# Nanobody design against an Azohydromonas DUF3253 protein

The target is a DUF3253 domain-containing protein from Azohydromonas.

Target sequence: MTPDPPPADDVACAIERALLDLLAARDASASVCPSEVARQLWPAAWREHLSDVRAVARVLAVQGRVTVTQRGRVLDPQAPWRGALRLALGGRDNRVA

Starting nanobody, numbered sequentially along the chain: QVQLQESGGGLVQPGGSLRLSCAASGRTFSNAAMSWFRQAPGKEREFVAVALGSGGSTFYADSVQGRFTVSRDDAKNTVYLQMNSLKPEDTAVYYCAIDDVGYSGDAYTYWGQGTQVTVSA

The two are predicted to dock like this:
Amino acid sequence: MTPDPPPADDVACAIERALLDLLAARDASASVCPSEVARQLWPAAWREHLSDVRAVARVLAVQGRVTVTQRGRVLDPQAPWRGALRLALGGRDNRVA
Amino acid sequence: QVQLQESGGGLVQPGGSLRLSCAASGRTFSNAAMSWFRQAPGKEREFVAVALGSGGSTFYADSVQGRFTVSRDDAKNTVYLQMNSLKPEDTAVYYCAIDDVGYSGDAYTYWGQGTQVTVSA
Repeated sequence: MTPDPPPADDVACAIERALLDLLAARDASASVCPSEVARQLWPAAWREHLSDVRAVARVLAVQGRVTVTQRGRVLDPQAPWRGALRLALGGRDNRVA
Repeated sequence: QVQLQESGGGLVQPGGSLRLSCAASGRTFSNAAMSWFRQAPGKEREFVAVALGSGGSTFYADSVQGRFTVSRDDAKNTVYLQMNSLKPEDTAVYYCAIDDVGYSGDAYTYWGQGTQVTVSA
């Protein structure tokens, strides 16, 4: 459990919030790409921050909070990722049951 | 023209320590996350650690959490991996990696050539 306030990276928290808010605003089967998250936070400079968004997505996927997919396949968050990714809620099946 | 060069690998006893460095050149990556991956003989390359470009957060694979520390020096365009309490299972080639999406619209990963870490008695 992370205490409040963590010795937090404001950027990492902002990325997490933006990703989870985008996913919450959509249908349960919906997904977003990392660029959608980056564009919400950095509209004029989103490409420069895409690397951080992908890194935070990996962390959330290790925690089971997000599922990373590519062309319908779930990717291993421990493996290298190549190409475009989709991000979806991963924790829905274990946190509410 | 972008180059990533790892250094600091070598042979070390179990329980020992090593510090890896990765210097980036050709352009500045102060906004990009800098990652370490490793590949053991006969295995797939796997994530080790990442330092975010903005805000300074770091994250680790479970297998190295508490033993490895990633840090960066943006003035030197360099990322470091301090590896403590090394185990034979940590034997691998260690690669520095940066993801970039800006050049052609495609995701592209820059990789270093790797530095060998060998942990044996």

All structures and binding outcomes here come from computation, and none has been measured experimentally.

## Trial 1: position 55

Alanine in place of Gly55 in the binder's CDR2 is predicted to be neutral. The glycine grazes target Asp9 and Val11, and the alanine only brushes target Ala8, so the added methyl group seems to have little to rest against.

Elsewhere, binder Asp99 gains a salt bridge to target Arg58, binder Ala107 makes a backbone hydrogen bond with target Gly83, and binder Thr109 meets target Pro80. These bring no net advantage, and the starting design remains the incumbent, the best design so far.

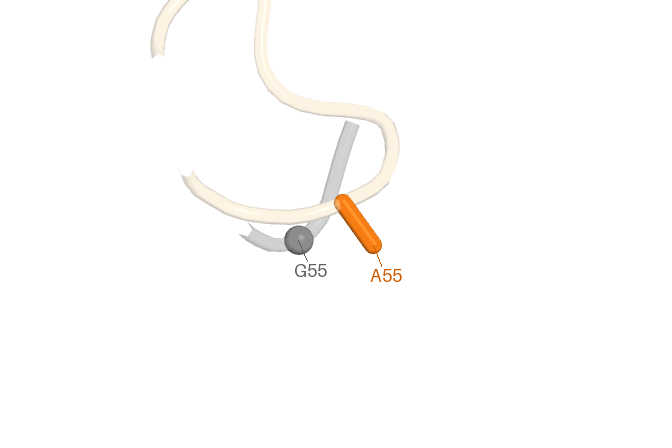
Alanine in place of binder Gly55, with the old residue in gray and the new in orange; target residues, blue in the close-ups, are too distant to be drawn here. Only one of the repeated predictions is pictured each time, with dashes for its possible hydrogen bonds; the text goes by what most predictions agree on, which may be fewer bonds.

## Trial 2: positions 57 and 59

With leucine in place of both Ser57 and Phe59 in CDR2, the binder scores below the incumbent. Ser57 lies just within reach of target Asp9 and Ala12, whereas Leu57 rests against target Val11. Phe59 covers target Val59, but Leu59 touches target Ala12 instead, and binder Leu52 loses its own contact with that alanine.

The Asp99 and Ala107 contacts of trial 1 reappear without making up the difference. Losing the aromatic ring over target Val59 is a plausible cost, though neither substitution is tested alone. Both are dropped.

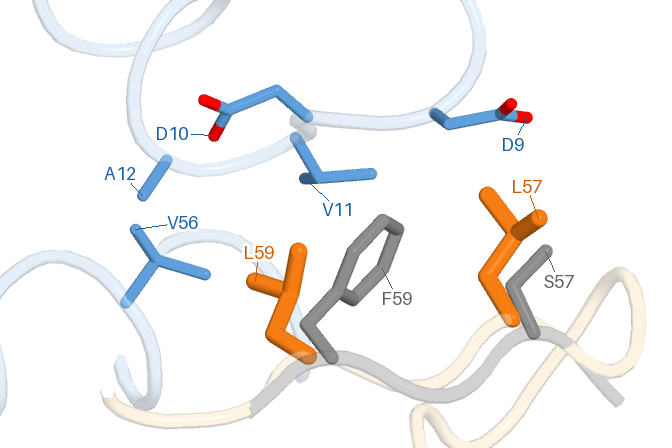
Leucine in place of binder Ser57 and Phe59, near target Asp9, Val11, Ala12 and Val56.

## Trial 3: positions 52 and 99

Arginine in place of Leu52 in CDR2, together with phenylalanine in place of Asp99 in CDR3, is strongly disfavored by the calculation. The variant has no reliably modelled binding mode, so only the old contacts can be read.

Binder Leu52 sits against target Ala12, Asp52 and Val56, and binder Asp99 forms a salt bridge with target Arg54. Arginine would bring a long, charged side chain into a largely nonpolar patch, while phenylalanine cannot pair with a positive charge. Either could contribute, and neither is kept.

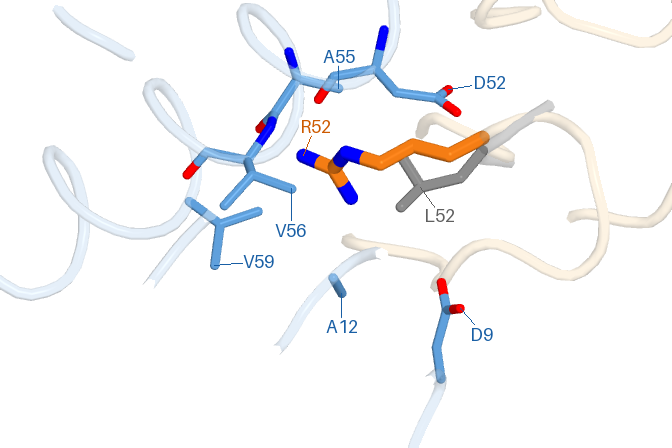
Arginine in place of binder Leu52, laid onto the earlier pose near target Ala12, Asp52, Ala55 and Val56.

## Trial 4: position 33

Methionine in place of Ala33 in CDR1 is predicted to be highly deleterious, and the calculation cannot place this binder on the target with confidence. In the incumbent, the alanine nestles against target Ser51 and hydrogen-bonds to it through its backbone. That close approach to a target helix probably leaves no space for methionine's longer side chain. Ala33 stays.

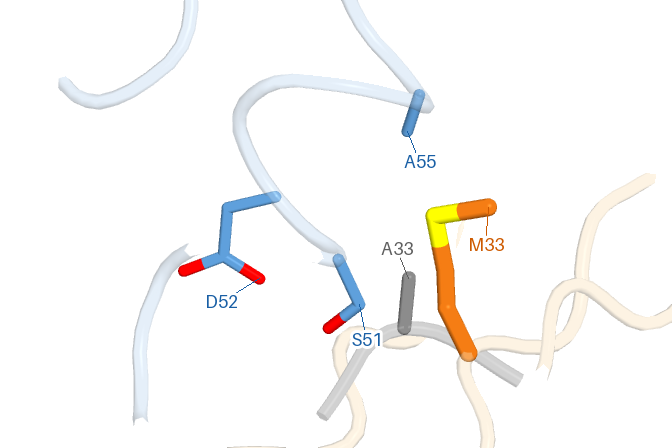
Methionine in place of binder Ala33, with target Ser51, Asp52 and Ala55.

## Trial 5: position 52

Phenylalanine in place of binder Leu52 scores about level with the incumbent. The ring retains the leucine's contacts with target Ala12, Asp52 and Val56 and extends to target Val11. The additional Asp99, Ala107 and Thr109 contacts of trial 1 also return.

This patch between target helices appears to accept a larger hydrophobic group without rewarding it. The incumbent keeps its leucine.

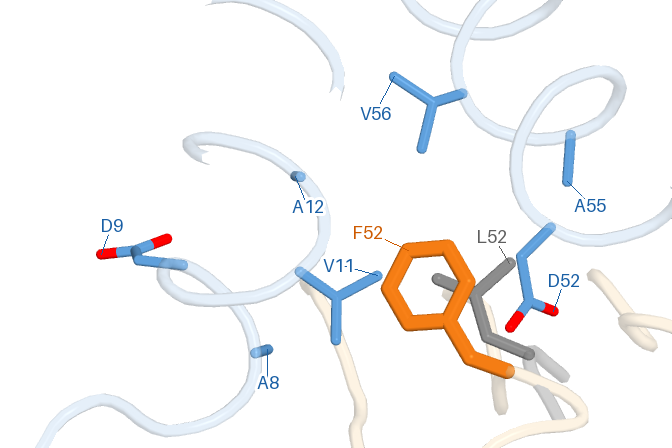
Phenylalanine in place of binder Leu52, among target Val11, Ala12, Asp52 and Val56.

## Trial 6: position 53

Aspartate in place of Gly53 in CDR2 is disfavored by the calculation. The backbone hydrogen bond from this position to target Asp52 survives, but the new carboxylate lies close to that same acidic residue. Repulsion is a likely cost, and giving up glycine's backbone freedom may be another.

Binder Ser57 gains a hydrogen bond to the backbone of target Ala12, and the Asp99 and Ala107 contacts recur, without offsetting the loss. Gly53 is retained.

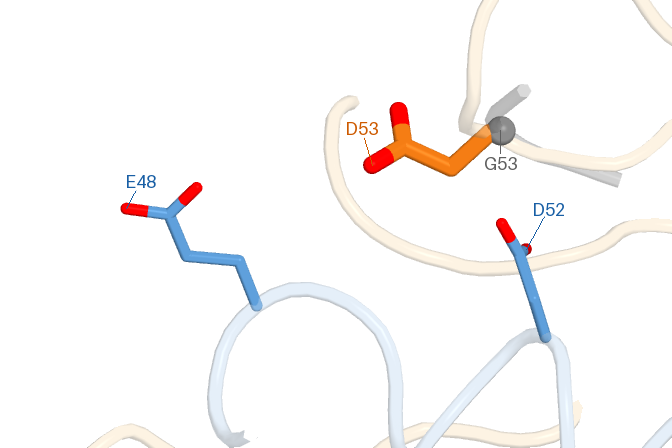
Aspartate in place of binder Gly53, beside target Glu48 and Asp52.

## Trial 7: positions 52 and 54

A binder with proline in place of Leu52 and threonine in place of Ser54, both in CDR2, scores far below the incumbent. Proline loses the leucine's contacts with target Ala12 and Val56 and only skims target Asp52. Ser54 touches target Val11 and bonds to target Asp52 through its backbone, while Thr54 lies against target Glu48 and His49 and also hydrogen-bonds to Asp52.

The vacated hydrophobic patch is the more obvious suspect, and proline may distort the loop as well, but the pair does not separate these effects from threonine's. The incumbent is unchanged.

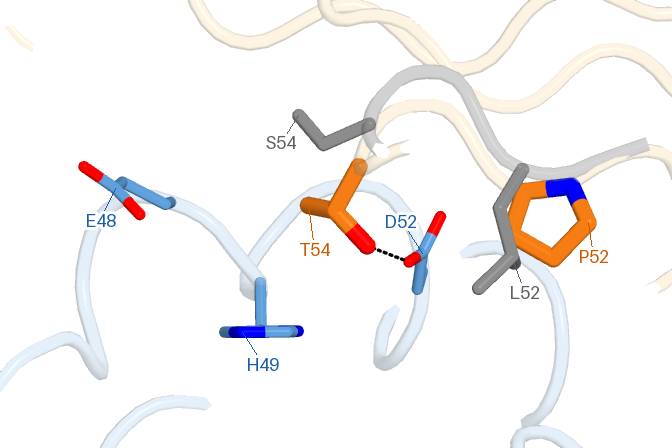
Proline in place of binder Leu52 and threonine in place of Ser54, with target Glu48, His49 and Asp52.

## Trial 8: positions 52 and 99

Valine in place of binder Leu52, combined with asparagine in place of binder Asp99, is predicted to be severely deleterious. No trustworthy arrangement of the complex emerges.

Both changes look conservative, yet each takes something away. Valine is shorter and branches near the backbone, so it may fall short of target Ala12 and Val56. Asparagine resembles aspartate but lacks the charge for the salt bridge to target Arg54. Their shares of the loss are unknown, and both are discarded.

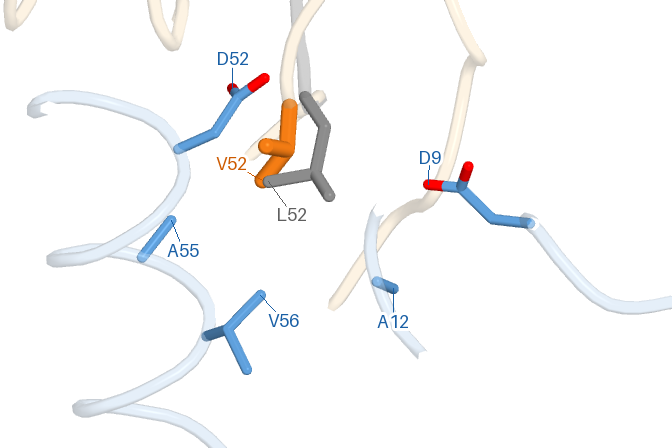
Valine in place of binder Leu52, laid onto the earlier pose near target Ala12, Asp52 and Val56.

## Trial 9: positions 31 and 59

Serine in place of Asn31 in CDR1 and tyrosine in place of Phe59 in CDR2 are together predicted to be neutral. Binder position 31 stays peripheral: asparagine grazes target Glu48 and Asp52, and serine adds only a faint contact with target Ser51.

Tyr59 preserves the ring's contact with target Val59, reaches target Ala12 and Val56, and hydrogen-bonds to target Glu16. The binder's Ser57 bond to target Ala12 and Asp99 bridge to target Arg58 also appear. These contacts do not explain the lack of gain, though exposed hydrogen bonds often do little more than replace bonds to water. Neither substitution is carried forward.

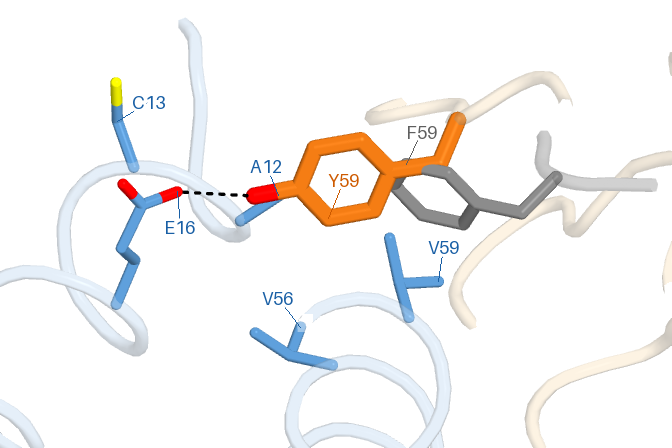
Tyrosine in place of binder Phe59, with target Ala12, Glu16, Val56 and Val59.

## Trial 10: positions 53 and 57

The calculation disfavors arginine in place of Gly53 paired with lysine in place of Ser57 in the binder's CDR2. Arg53 keeps the backbone bond to target Asp52, lies along target Glu48 and Asp52, and hydrogen-bonds to the Glu48 backbone. Lys57 makes only slight contact with target Asp9, much as serine does.

Positive charges might seem suited to this acidic surface, but neither forms a salt bridge. Although binder Asp99 again reaches target Arg58, binder Leu52 loses target Ala12 and binder Phe59 loses target Val59. The long side chains may be displacing CDR2 from its nonpolar contacts. The starting design remains the incumbent.

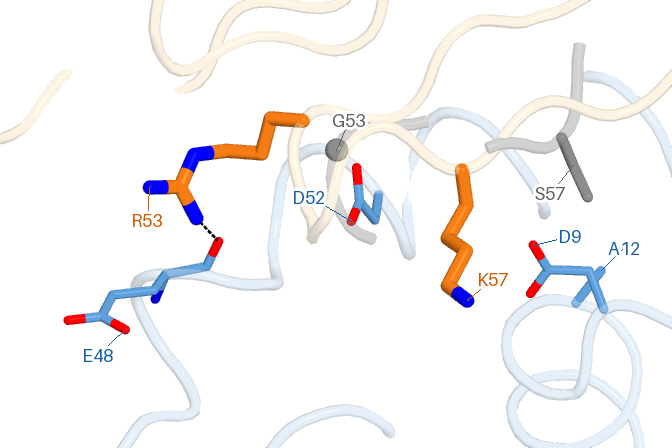
Arginine in place of binder Gly53 and lysine in place of Ser57, with target Asp9, Ala12, Glu48 and Asp52.

## Trial 11: position 33

Histidine in place of Ala33 in CDR1 scores far below the incumbent, and its placement on the target is too uncertain to interpret. Alanine's snug contact and backbone bond with target Ser51 are again at stake. Since a flexible, nonpolar methionine and a polar ring fare similarly, size is the likeliest shared problem. The alanine is kept.

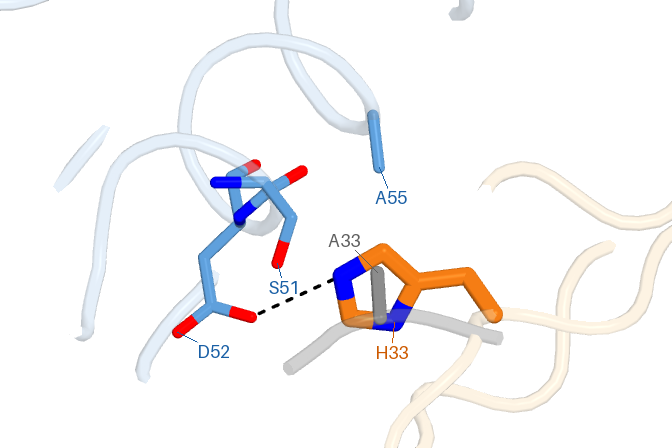
Histidine in place of binder Ala33, with target Ser51, Asp52 and Ala55.

## Trial 12: position 52

Glutamine in place of binder Leu52 is strongly disfavored, with no dependable model of the complex. Glutamine is close to leucine in size, but it would put a polar amide against target Ala12 and Val56, whose side chains offer no hydrogen-bonding partner.

This substitution shows that a change at position 52 alone can undo the predicted interface. Alongside the tolerated phenylalanine, it suggests a need for hydrophobic bulk. Leu52 stays.

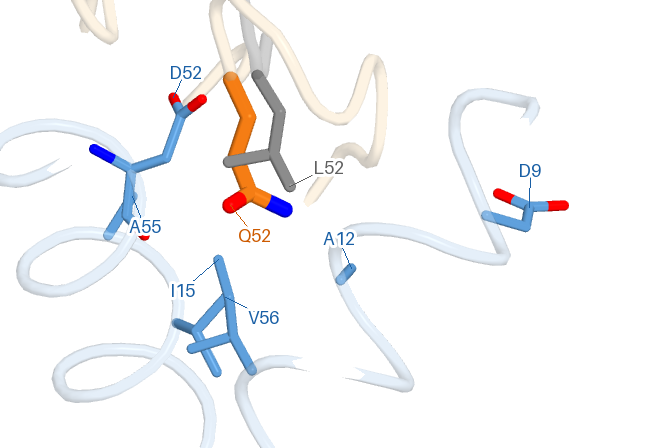
Glutamine in place of binder Leu52, near target Ala12, Ile15, Asp52 and Val56.

## Trial 13: position 54

Histidine in place of Ser54 in CDR2 is predicted to be beneficial. Like serine, it touches target Val11 and bonds to target Asp52 through its backbone. It also lies against target Glu48 and His49 and makes a further hydrogen bond to Asp52.

The imidazole ring seems to suit this partly polar site by covering more surface while offering a donor to the carboxylate. Threonine reaches similar partners in trial 7, but without Val11 and alongside Pro52, so it is not a clean comparison. The His54 design becomes the incumbent.

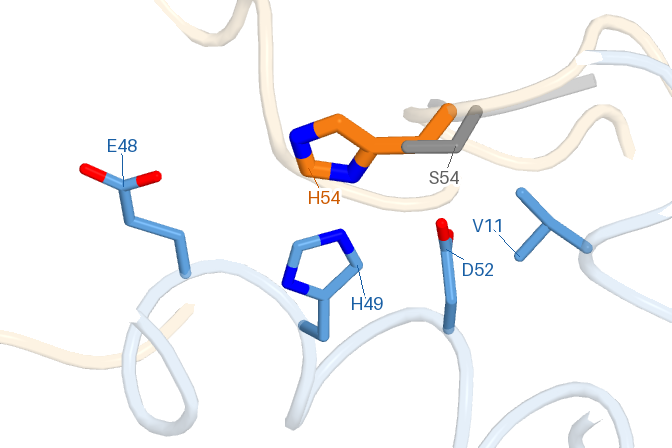
Histidine in place of binder Ser54, with target Val11, Glu48, His49 and Asp52.

## Trial 14: positions 99 and 101

With serine in place of both Asp99 and Val101 in CDR3, the binder scores above the His54 incumbent. In that design, Asp99 has a salt bridge with target Arg54 and a backbone bond to target Ser51. Ser99 gives these up and only brushes Ser51. Val101 rests against target Arg47 and Leu50, while Ser101 keeps the Leu50 contact and hydrogen-bonds to the Arg47 backbone.

Binder Phe37 also regains contact with target Pro80, and binder Val50 meets target Ala55. Smaller side chains may let the binder settle more closely, though neither serine can be credited alone. The salt bridge is evidently dispensable here, which points toward position 52 as the larger problem in trials 3 and 8. Both serines join His54 in the new incumbent.

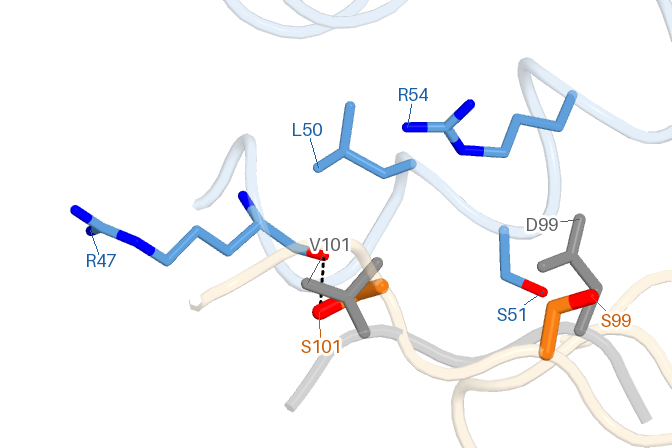
Serine in place of binder Asp99 and Val101, with target Arg47, Leu50, Ser51 and Arg54.

## Trial 15: position 107

Serine in place of Ala107 in CDR3 makes no appreciable difference to the predicted binding. Alanine sits at the fringe of target Arg54 and Gly83, while serine contacts Arg54 more fully and hydrogen-bonds to it. The bond may only repay the cost of stripping water from these polar groups. The incumbent retains Ala107.

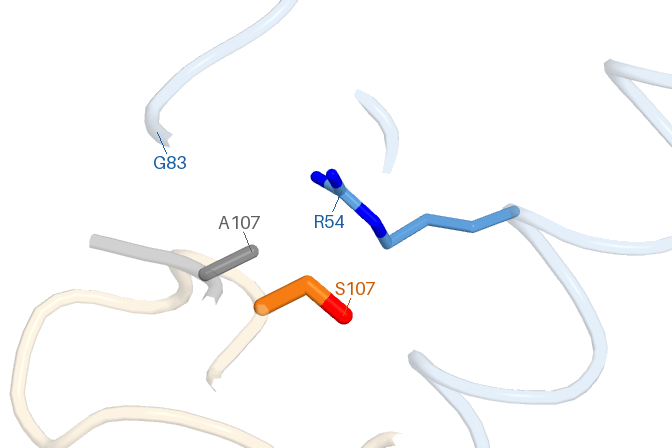
Serine in place of binder Ala107, with target Arg54 and Gly83.

## Trial 16: positions 53 and 55

Proline in place of Gly53 and valine in place of Gly55 in CDR2 are together predicted to be highly deleterious, leaving no credible bound structure. In the incumbent, Gly53 makes its backbone bond to target Asp52, and Gly55 lightly touches target Val11.

Proline has no amide hydrogen to donate, and both new residues restrict the shapes a loop can adopt. The tolerance of alanine at position 55 casts more suspicion on proline, but valine is bulkier and is not tested alone. Both glycines remain.

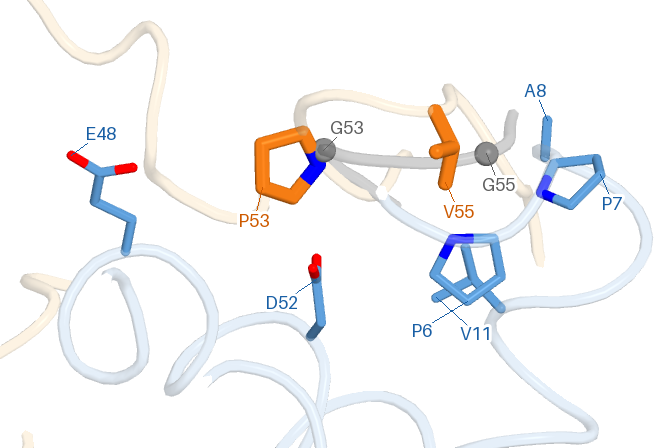
Proline in place of binder Gly53 and valine in place of Gly55, with target Ala8, Val11, Glu48 and Asp52.

## Trial 17: position 101

Isoleucine in place of Ser101 in CDR3 scores below the incumbent. It still touches target Leu50, but the hydrogen bond to the backbone of target Arg47 disappears, as does the contact between binder Val50 and target Ala55.

Despite the neighboring leucine, this site seems to prefer a small hydroxyl-bearing residue to a branched hydrophobic one. That reading also fits the gain when Val101 is replaced in trial 14. Ser101 is retained.

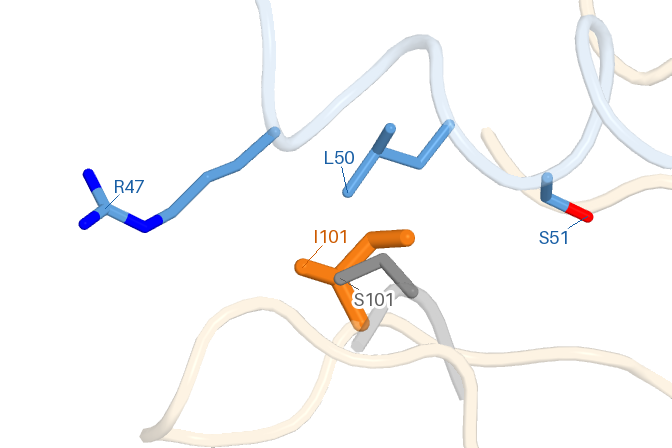
Isoleucine in place of binder Ser101, with target Arg47, Leu50 and Ser51.

## The best design and what the target wants

The best design comes from trial 14, with histidine in place of Ser54 and serine in place of both Asp99 and Val101. It scores above the starting nanobody, and its interface is modelled with confidence.

Final sequence: QVQLQESGGGLVQPGGSLRLSCAASGRTFSNAAMSWFRQAPGKEREFVAVALGHGGSTFYADSVQGRFTVSRDDAKNTVYLQMNSLKPEDTAVYYCAISDSGYSGDAYTYWGQGTQVTVSA

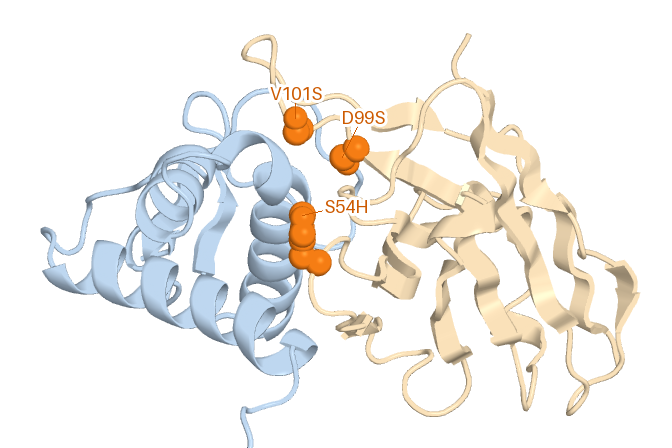
The final complex, with the target in pale blue, the binder in pale orange and the side chains that differ from the start as orange spheres.

The predictions favor a binder whose CDR2 lies closely against the target's helices. Binder position 52 calls for a sizeable hydrophobic residue, leucine or phenylalanine, near target Ala12 and Val56. Glycine at 53 and histidine at 54 supply hydrogen bonds to target Asp52, and an aromatic ring at 59 covers target Val59.

In the other loops, the calculation favors alanine at binder position 33 against target Ser51, and serine at 101 beside target Arg47 and Leu50, with serine at 99 supported only as part of that pair. Binder framework residues Phe37, Arg45, Phe47 and Trp111 complete the modelled interface around target Arg58, Gln78 and Pro80, although no trial varies them.

The predictions argue against bulk at binder position 33, a polar residue at 52, aspartate at 53 and isoleucine at 101. Proline at 52 or 53, valine at 52 and basic residues in CDR2 are also disfavored, though only tested in combinations. Extra hydrogen bonds from binder positions 59 and 107 bring no predicted gain.